A loop tyrosine, cradled between the heavy chain (HC) and light chain (LC) of an antibody Fv, marks this site on small ribosomal subunit protein bS6 from Alphaproteobacteria. All structures and binding outcomes described here are computed, and none is measured.

Target: MNKFEAVLLLSPDISSTLLKKEIDAFLGIISSNEGKIINEEDWGLRDLSYKIANHKKAFYQFFQIELIGSKIQVIKKSLSQNDKILRHLFVKVEDHQELPTKLQNEKK

Starting design: VH: QVQLVQSGAEVKKPGASVKVSCKAFGYTFTDYYMHWVRQAPGQGLEWVGWINPASGYTNYAQKFQGRVTMTRDTSISTAYMELSRLRSDDTAVYYCARLLLGYLGLDIWGQGTMVTVSS VL: DIQMTQSPSSVSASVGDRVTIACRASESIDDNLNWYQQRPGKAPQLLIYAASNLHSGVPSRFSGSGSGTDFTLTINSLQPEDFATYYCQQVFSSRSTFGGGTKLEIK

The predicted pose of the binder on its target:
């Protein structure tokens, strides 16, 4: 089992309900490939430095997961077939980052 | 225009510390990880580490653990790298570079800061 | 850490030549490999990300290929401005590493 931090970039055009469904589908793909979901973090709607599929924004979703390394390619192939997922990133880590990973807005 | 502007050249004695700054312009500083990469004269690129400016979380190359500290000040969009207990083989140009998260590439680089550890 | 080995360490070629530079990872990095160009006295510039994708503004004579452990950078019609040092970088691990570099000299 290797530790990974994953980021999904999802279409900005989907509703919050559909966004939840897509996140749940991702978690299901990880679990069905014998992976573990350790934590997740919603990074919200953010600008893209380059357009992806003619979009200038995306919903960013962060995950801390554990996977058997050979499962990465199968998972990536499954994610690439989903047109709501603009991009997926997996980074191998020695230890998971302490959450939260984004600056929390503490304003009242 | 997106750019990274670093502090000026430094000359230090062995055993001292150096702190290099990197100020970001033209983008949201906290949205991109900042990497530090060094290059000794006539040598290749060597990755030093990165900081997530949003959280302050850092990750360092193993050889620099215990000697390097990366920090940031989000109010002035500035990242810092401090290297302590300097040796002559720390003489290098130190670059900051922004990570393009969607593609994991270093797309914008600072101009470099020459740090010379005197003989 | 994942070690990146570049070959050759230097190469001489003529304008118009096709040049191939190799990069090998000590373990599989899938397609998580970048290529950079560094001209003398300048900061590196991103050429290729994710093994084969050209960064914005990079001429089409540059191409990248490979997956797993073996990667190549190819320049199809070498131009005078292409003499530089080229670096690969793995970004599969959060502790990233660079190859040793390949210096391209124009005859």
């Amino acid at each position: 089992m290797n530790k990974f931090e994953a980021v999904l970039l999802l279409s900005p055009d989907i509703s919050s309900t559909l966004l939840k469904k897509e996140i749940d589908a991702f978690l299901g793909i990880i679990s069905s490939n014998e992976g573990k979901i350790i934590n997740e973090e919603d990074w919200g709607l953010r600008d893209l430095s380059y357009k992806i599929a003619n979009h200038k924004k995306a919903f960013y979703q962060f995950f801390q997961i554990e996977l058997i390394g050979s499962k990465i390619q199968v998972i990536k192939k499954s994610l690439s077939q989903n047109d709501k997922i603009l991009r997926h990133l997996f980074v191998k880590v020695e230890d998971h980052q302490e959450l939260p990973t984004k600056l929390q807005n503490e304003k009242k | 225009q997106v750019q990274l502007v670093q502090s000026g050249a430094e000359v230090k004695k062995p055993g001292a510390s150096v702190k290099v700054s990197c100020k970001a312009f033209g983008y949201t500083f906290t949205d991109y990880y900042m990497h530090w990469v060094r290059q000794a004269p006539g040598q290749g690129l060597e990755w030093v580490g990165w900081i997530n400016p949003a959280s302050g979380y850092t990750n360092y190359a193993q050889k620099f653990q215990g000697r390097v500290t990366m920090t940031r000040d989000t109010s002035i969009s500035t990242a810092y790298m401090e290297l302590s207990r300097l040796r002559s083989d720390d003489t290098a140009v130190y670059y900051c570079a922004r990570l393009l998260l969607g593609y994991l590439g270093l797309d914008i680089w600072g101009q470099g800061t020459m740090v010379t550890v005197s003989s | 850490d994942i070690q990146m080995t570049q070959s050759p360490s230097s190469v001489s070629a003529s304008v118009g030549d096709r040049v191939t530079i190799a990069c090998r990872a000590s373990e599989s990095i899938d397609d998580n490999l970048n290529w950079y160009q560094q001209r003398p006295g300048k900061a590196p510039q991103l050429l290729i990300y994710a093994a084969s994708n050209l960064h914005s503004g990079v001429p089409s004579r540059f191409s990248g290929s490979g997956s797993g452990t073996d990667f190549t950078l190819t320049i199809n019609s070498l131009q005078p401005e292409d003499f530089a040092t080229y670096y690969c970088q793995q970004v599969f691990s959060s502790r990233s590493t660079f190859g040793g570099g390949t210096k391209l000299e124009i005859k």

Numbering runs sequentially along each chain, not by an antibody scheme. The tyrosine, target Tyr50, lies against CDR-H3 and CDR-L2. CDR-L3 pairs with the target backbone at Lys92, while CDR-H1 and CDR-H2 meet the loop around target Gln97. Each candidate is made from, and compared with, the template: the best design so far, initially the starting design.

## Candidate 1: HC S55Y+Y57F

In CDR-H2, HC Ser55 grazes target Gln97, Pro100 and Thr101, and HC Tyr57 rests against Gln97. Replacing both is predicted to diminish binding greatly. The candidate cannot be placed reliably on the target, so its contacts are unknown. A ring at position 55 may crowd the target loop, but the replacements are not tested separately.

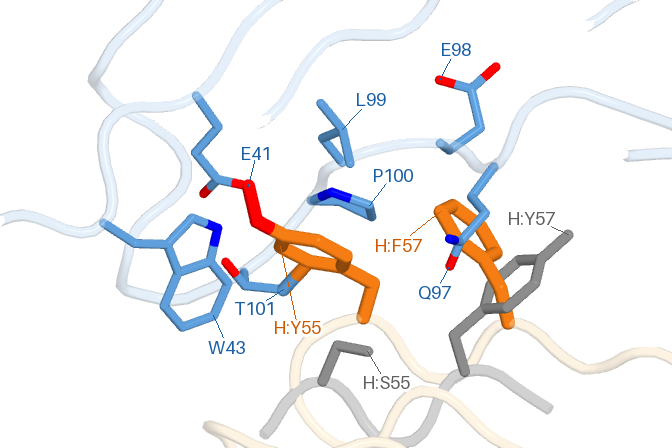
HC S55Y+Y57F near target Gln97, Pro100 and Thr101, with old side chains gray, new ones orange and target residues blue. These views use one predicted model apiece and draw its polar contacts as dashes; the text goes by what most predictions agree on, which may be fewer bonds.

## Candidate 2: LC E27R+S94I

LC Glu27 in CDR-L1 brushes target Lys92, and LC Ser94 in CDR-L3 hydrogen-bonds to that lysine, backbone to backbone. The result is a large predicted loss, with no dependable binding geometry. Arginine could repel the lysine, or branched isoleucine could disturb the backbone pairing.

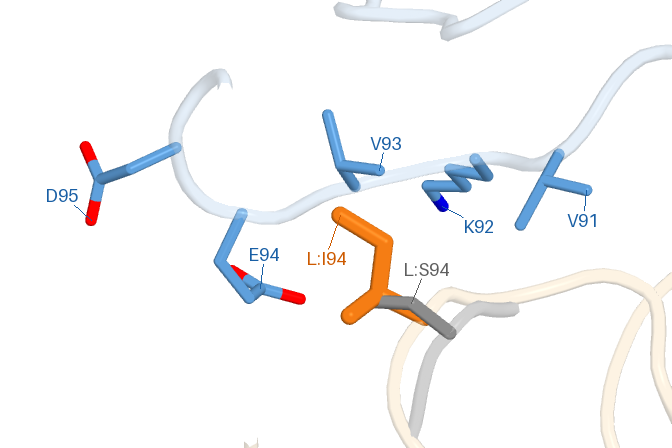
LC S94I, overlaid on the template's pose, beside target Val91 through Asp95.

## Candidate 3: LC E27W

Tryptophan replaces LC Glu27, at the fringe of target Lys92. The candidate underperforms in silico. The indole finds no lasting contact, and removing a negative charge near the lysine probably costs some attraction, as it may in candidate 2.

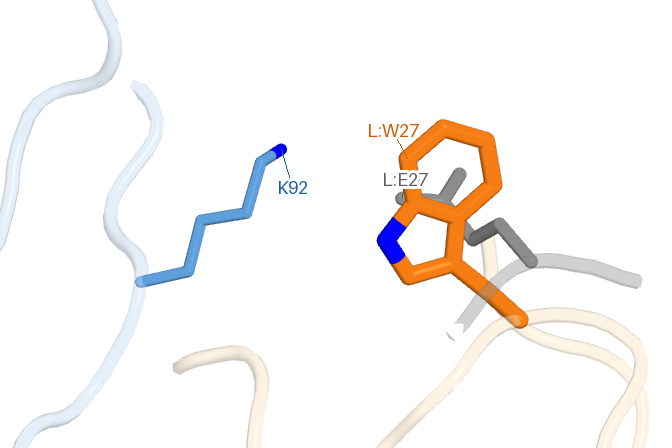
LC E27W near target Lys92.

## Candidate 4: LC D30H

LC Asp30 in CDR-L1 lightly contacts Gln73 and Lys76 on a target helix. With histidine here, the modelled interface deteriorates sharply, and no trustworthy pose emerges. The carboxylate may complement Lys76 even without close contact, which a mostly neutral histidine would do poorly.

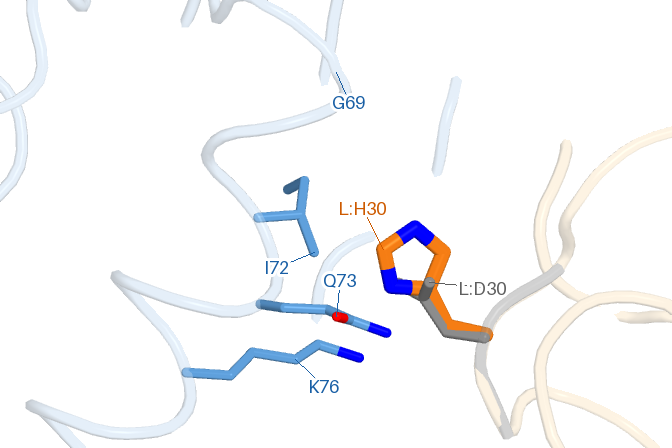
LC D30H, overlaid on the template's pose, near target Gln73 and Lys76.

## Candidate 5: LC D30I+S93G

The same helix-facing aspartate becomes isoleucine, while LC Ser93, which skims target Val91 and Lys92, becomes glycine. This candidate is predicted to bind far more weakly, and its placement is uncertain. Loss of the acid would fit both replacements at position 30, although glycine might also loosen CDR-L3.

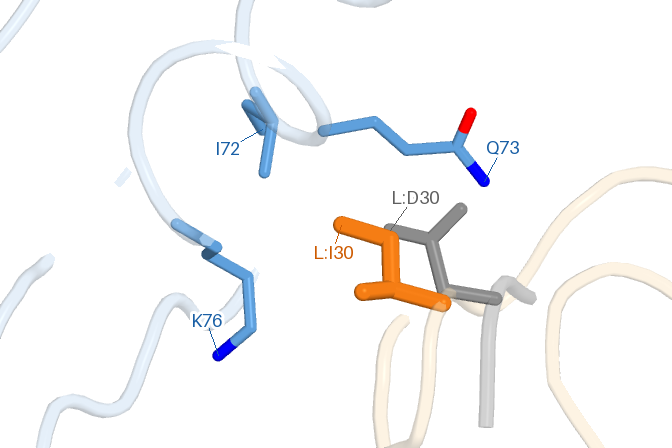
LC D30I beside target Ile72, Gln73 and Lys76.

## Candidate 6: HC A54E

HC Ala54 in CDR-H2 sits against target Lys102. Glutamate brings a large predicted loss, despite the neighbouring positive charge. No reliable complex is available to explain it, though a long, charged side chain may be hard to fit and desolvate where a methyl group sat.

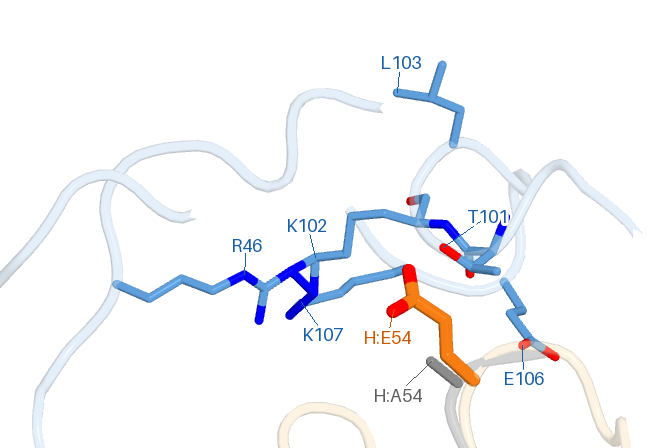
HC A54E near target Thr101, Lys102 and Leu103.

## Candidate 7: HC Y32S

HC Tyr32 in CDR-H1 makes only glancing contact with target Ser49. Serine is predicted to boost binding greatly, and this candidate becomes the template.

The serine itself has no persistent target contact. Elsewhere, HC Tyr103 gains a hydrogen bond to the backbone of target Tyr50 while leaving target Arg87. HC Asp107 also hydrogen-bonds to Tyr50, and LC Asp31 forms a salt bridge with target Lys76. The benefit appears indirect: removing the ring may let CDR-H3 settle around Tyr50.

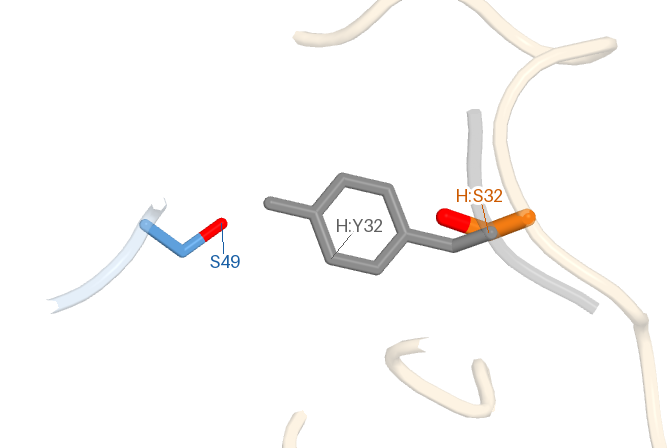
HC Y32S near target Ser49.

## Candidate 8: LC F92Q

LC Phe92 in CDR-L3 lies against target Phe4 and Lys92 and pairs with the lysine's backbone. On replacement with glutamine, the modelled interface deteriorates severely, leaving no well-defined pose. A flexible amide is probably a poor substitute for the ring, whose nonpolar contacts may steady the backbone pairing.

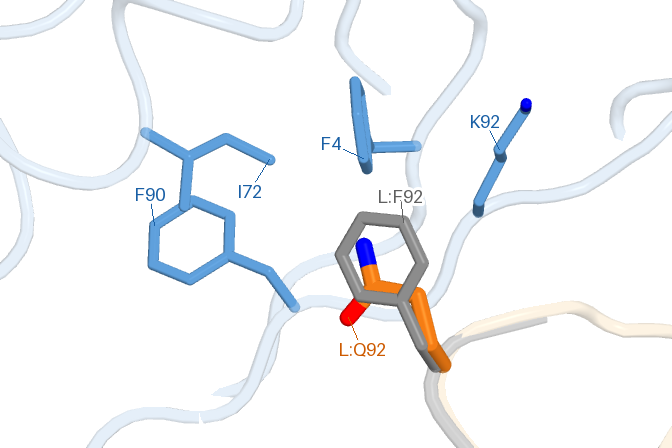
LC F92Q, overlaid on the template's pose, near target Phe4 and Lys92.

## Candidate 9: HC Y103V + LC F92Y

HC Tyr103 in CDR-H3 contacts target Tyr50 and Ile52 and bonds to the Tyr50 backbone, while LC Phe92 meets target Phe4 and Lys92. The candidate is predicted to bind more weakly.

LC Tyr92 preserves the phenylalanine's contacts, but HC Val103 retains only packing against Tyr50, and HC Leu101 loses target Leu103. Valine's short reach is a plausible cause, though a cost from LC Tyr92 cannot be excluded.

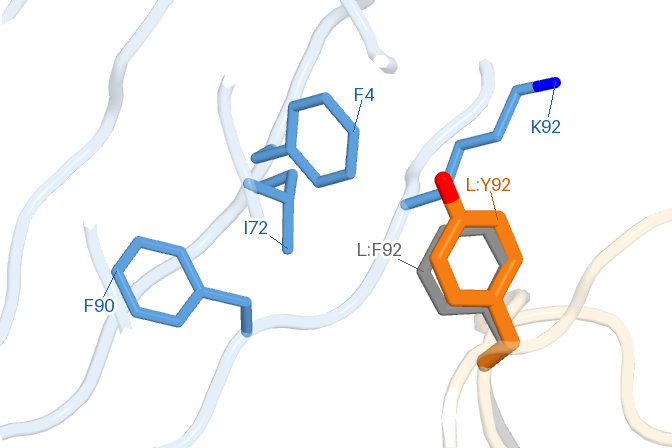
LC F92Y among target Phe4, Ile72, Phe90 and Lys92.

## Candidate 10: LC N32M

LC Asn32 in CDR-L1 just reaches target Lys76 and Phe90. Methionine leaves predicted binding essentially unchanged and is not retained. It nestles against Phe90, and LC His55 gains a hydrogen bond to target Tyr50, but the salt bridge from LC Asp31 to Lys76 disappears. These effects may cancel.

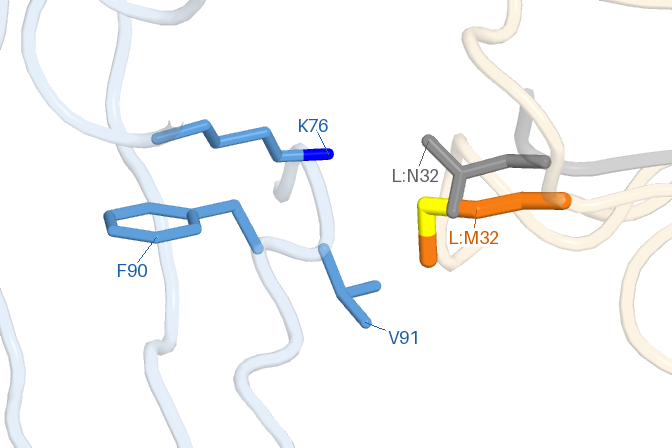
LC N32M near target Lys76, Phe90 and Val91.

## Candidate 11: HC D31F+N52T

HC Asp31 in CDR-H1 forms a salt bridge with target Arg46, and HC Asn52 in CDR-H2 hydrogen-bonds to the backbone of target Thr101. The pair of replacements underperforms in silico by a wide margin.

HC Phe31 leans on target Arg46, Tyr60 and Leu103, while HC Thr52 scarcely reaches target Gln97. New hydrogen bonds appear elsewhere in CDR-H2, but HC Tyr33 loses its bond to Gln97. The added contacts apparently cannot repay the polar ones lost, although neither replacement can be blamed alone.

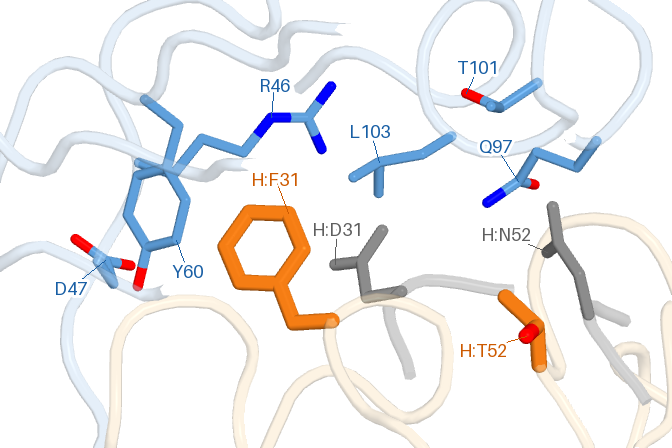
HC D31F+N52T near target Arg46, Tyr60, Gln97 and Thr101.

## Candidate 12: HC Y57F + LC F92Y

HC Tyr57, against target Gln97, loses a hydroxyl, and LC Phe92, against target Phe4 and Lys92, gains one. Together they give a predicted loss.

HC Phe57 still meets Gln97, and LC Tyr92 holds Lys92 but no longer Phe4. The LC Asp31 salt bridge and some CDR-H2 packing also go. Both candidates carrying LC F92Y underperform, hinting that polarity is unwelcome there, but neither isolates it.

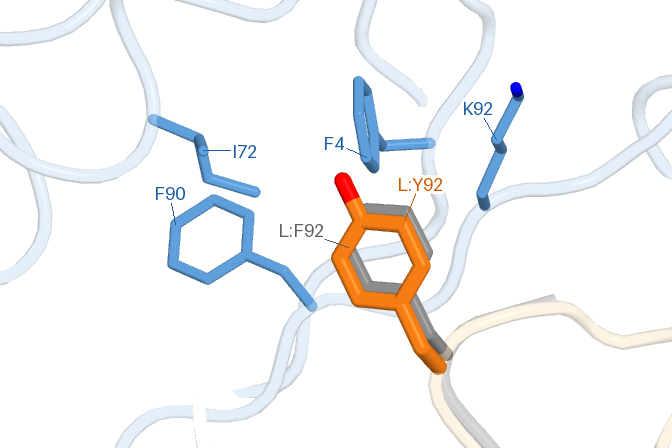
LC F92Y beside target Phe4, Phe90 and Lys92.

## Candidate 13: HC Y103D + LC S93T

HC Tyr103 spans target Tyr50 and Ile52, while LC Ser93 lies at the edge of target Val91 and Lys92. Replacing them is predicted to diminish binding substantially.

HC Asp103 hydrogen-bonds to target Ser49 and stays against Tyr50, but gives up Ile52 and the backbone bond. LC Thr93 contacts Lys92, yet HC Leu100, Leu101 and Leu104 all lose some packing. As with valine, a short side chain at position 103 may leave CDR-H3 poorly supported.

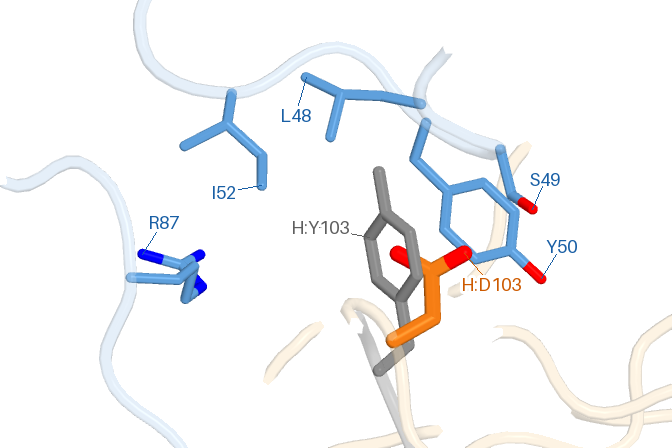
HC Y103D near target Ser49, Tyr50 and Ile52.

## Candidate 14: LC H55Y

LC His55 in CDR-L2 flanks target Tyr50. With tyrosine in its place, the Fv is predicted to bind much more weakly. The new ring touches and hydrogen-bonds to Tyr50, but HC Tyr103 loses its bond to that residue's backbone and its contact with target Ile52. HC Leu101 also parts from target Leu103. The larger ring probably gains its bond by displacing CDR-H3.

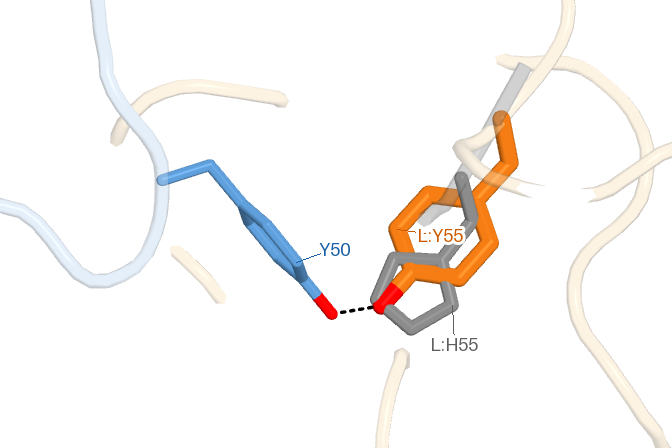
LC H55Y beside target Tyr50.

## Candidate 15: HC D31M + LC A50Q

HC Asp31 pairs with the charge of target Arg46, and LC Ala50 in CDR-L2 grazes target Arg87. The modelled interface deteriorates markedly.

HC Met31 lies along Arg46 without a salt bridge, and LC Gln50 finds no stable partner. HC Asn52 and Tyr103 lose their bonds to the target backbone. Together with candidate 11, this suggests that charge matters at HC position 31, though each case includes another replacement.

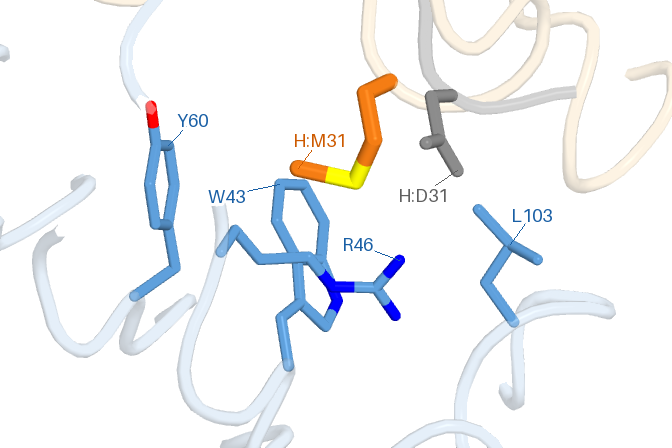
HC D31M near target Trp43, Arg46, Tyr60 and Leu103.

## Candidate 16: HC G105I + LC N32Q

HC Gly105 in CDR-H3 has no consistent target contact, and LC Asn32 only brushes target Lys76 and Phe90. The candidate outperforms the template in silico, and both replacements are carried forward.

HC Ile105 and Asp107 now rest against target Tyr50, while LC Gln32 hydrogen-bonds to Lys76 and the Phe90 backbone. HC Ala54, Ser55 and Leu100 shed some packing. Isoleucine plausibly fills space beside Tyr50, and glutamine's extra methylene may bring its amide within bonding distance, but their separate contributions are unknown.

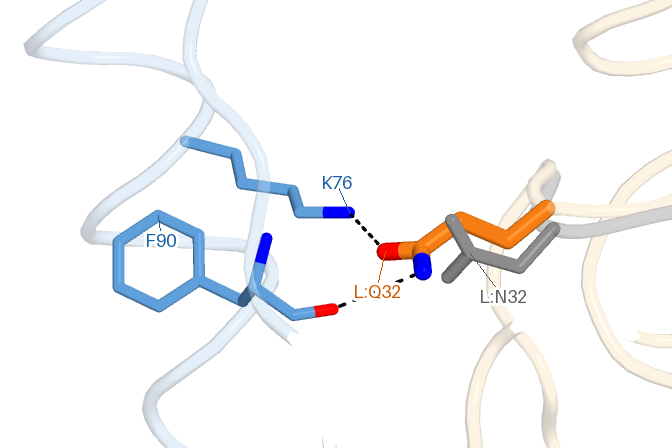
LC N32Q beside target Lys76 and Phe90.

## Candidate 17: HC Y57L+L100I

HC Tyr57 contacts target Gln97, and HC Leu100 in CDR-H3 contacts target Tyr50. Predicted binding stays about level, so the template stands.

The new residues keep those partners, with HC Leu57 adding target Thr101 and HC Ile100 adding target Ser49. Hydrogen bonds appear elsewhere, but the one from HC Tyr33 to Gln97 is lost. These positions seem to tolerate other nonpolar shapes, at least in this combination.

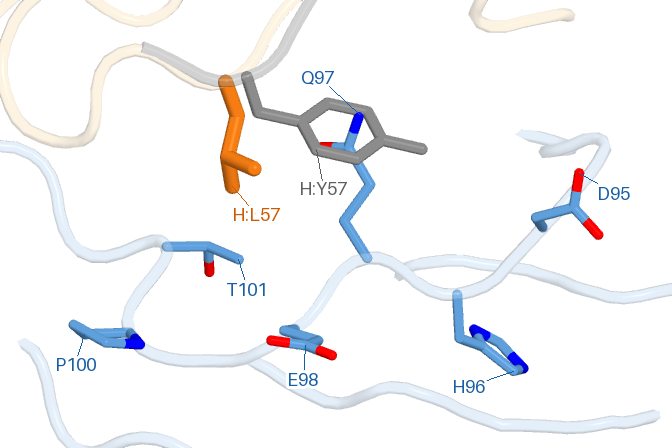
HC Y57L near target Gln97, Pro100 and Thr101.

## The resulting design

The best design is candidate 16, carrying HC Y32S+G105I and LC N32Q. It is predicted to bind far more tightly than the starting design, with a confidently modelled interface.

Final design: VH: QVQLVQSGAEVKKPGASVKVSCKAFGYTFTDSYMHWVRQAPGQGLEWVGWINPASGYTNYAQKFQGRVTMTRDTSISTAYMELSRLRSDDTAVYYCARLLLGYLILDIWGQGTMVTVSS VL: DIQMTQSPSSVSASVGDRVTIACRASESIDDQLNWYQQRPGKAPQLLIYAASNLHSGVPSRFSGSGSGTDFTLTINSLQPEDFATYYCQQVFSSRSTFGGGTKLEIK

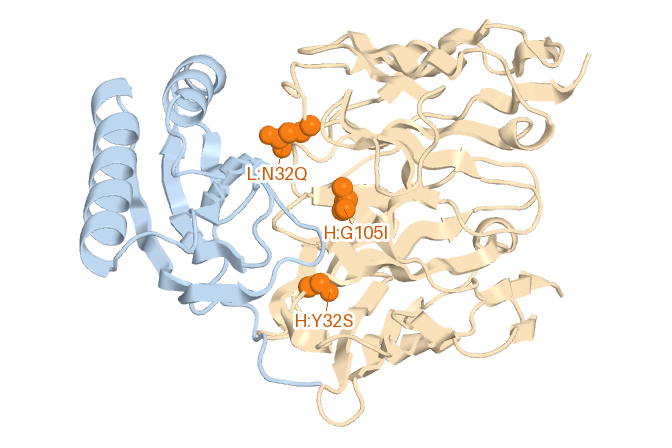
The final complex, with the target pale blue, the binder pale orange and side chains that differ from the start as orange spheres.

## What the target favors

The predictions favor enclosing target Tyr50 with an aromatic residue at HC 103, aliphatic side chains at HC 100 and 105, a hydrogen-bonding HC Asp107 and a compact LC His55. A small serine at HC 32 appears to help indirectly. HC Leu101 and Leu104 cover the nonpolar strand surface at target Val7, Trp43, Leu89 and Val91.

Around this core, the models favor acids facing the target's basic residues: HC Asp31 with Arg46, LC Asp30 with Lys76 and LC Glu27 with Lys92. All are salt bridges in the final model. Phenylalanine suits LC 92, which shares the backbone pairing to target Lys92 with LC Ser94, and glutamine at LC 32 reaches target Lys76 and Phe90.

The predictions argue against removing those acids, even where contact looks marginal, and against shortening HC Tyr103, making LC 92 polar, or placing glutamate at HC 54 or tyrosine at LC 55. A new local contact offers little predicted benefit if it loosens the hold of CDR-H3 on target Tyr50 and Ile52.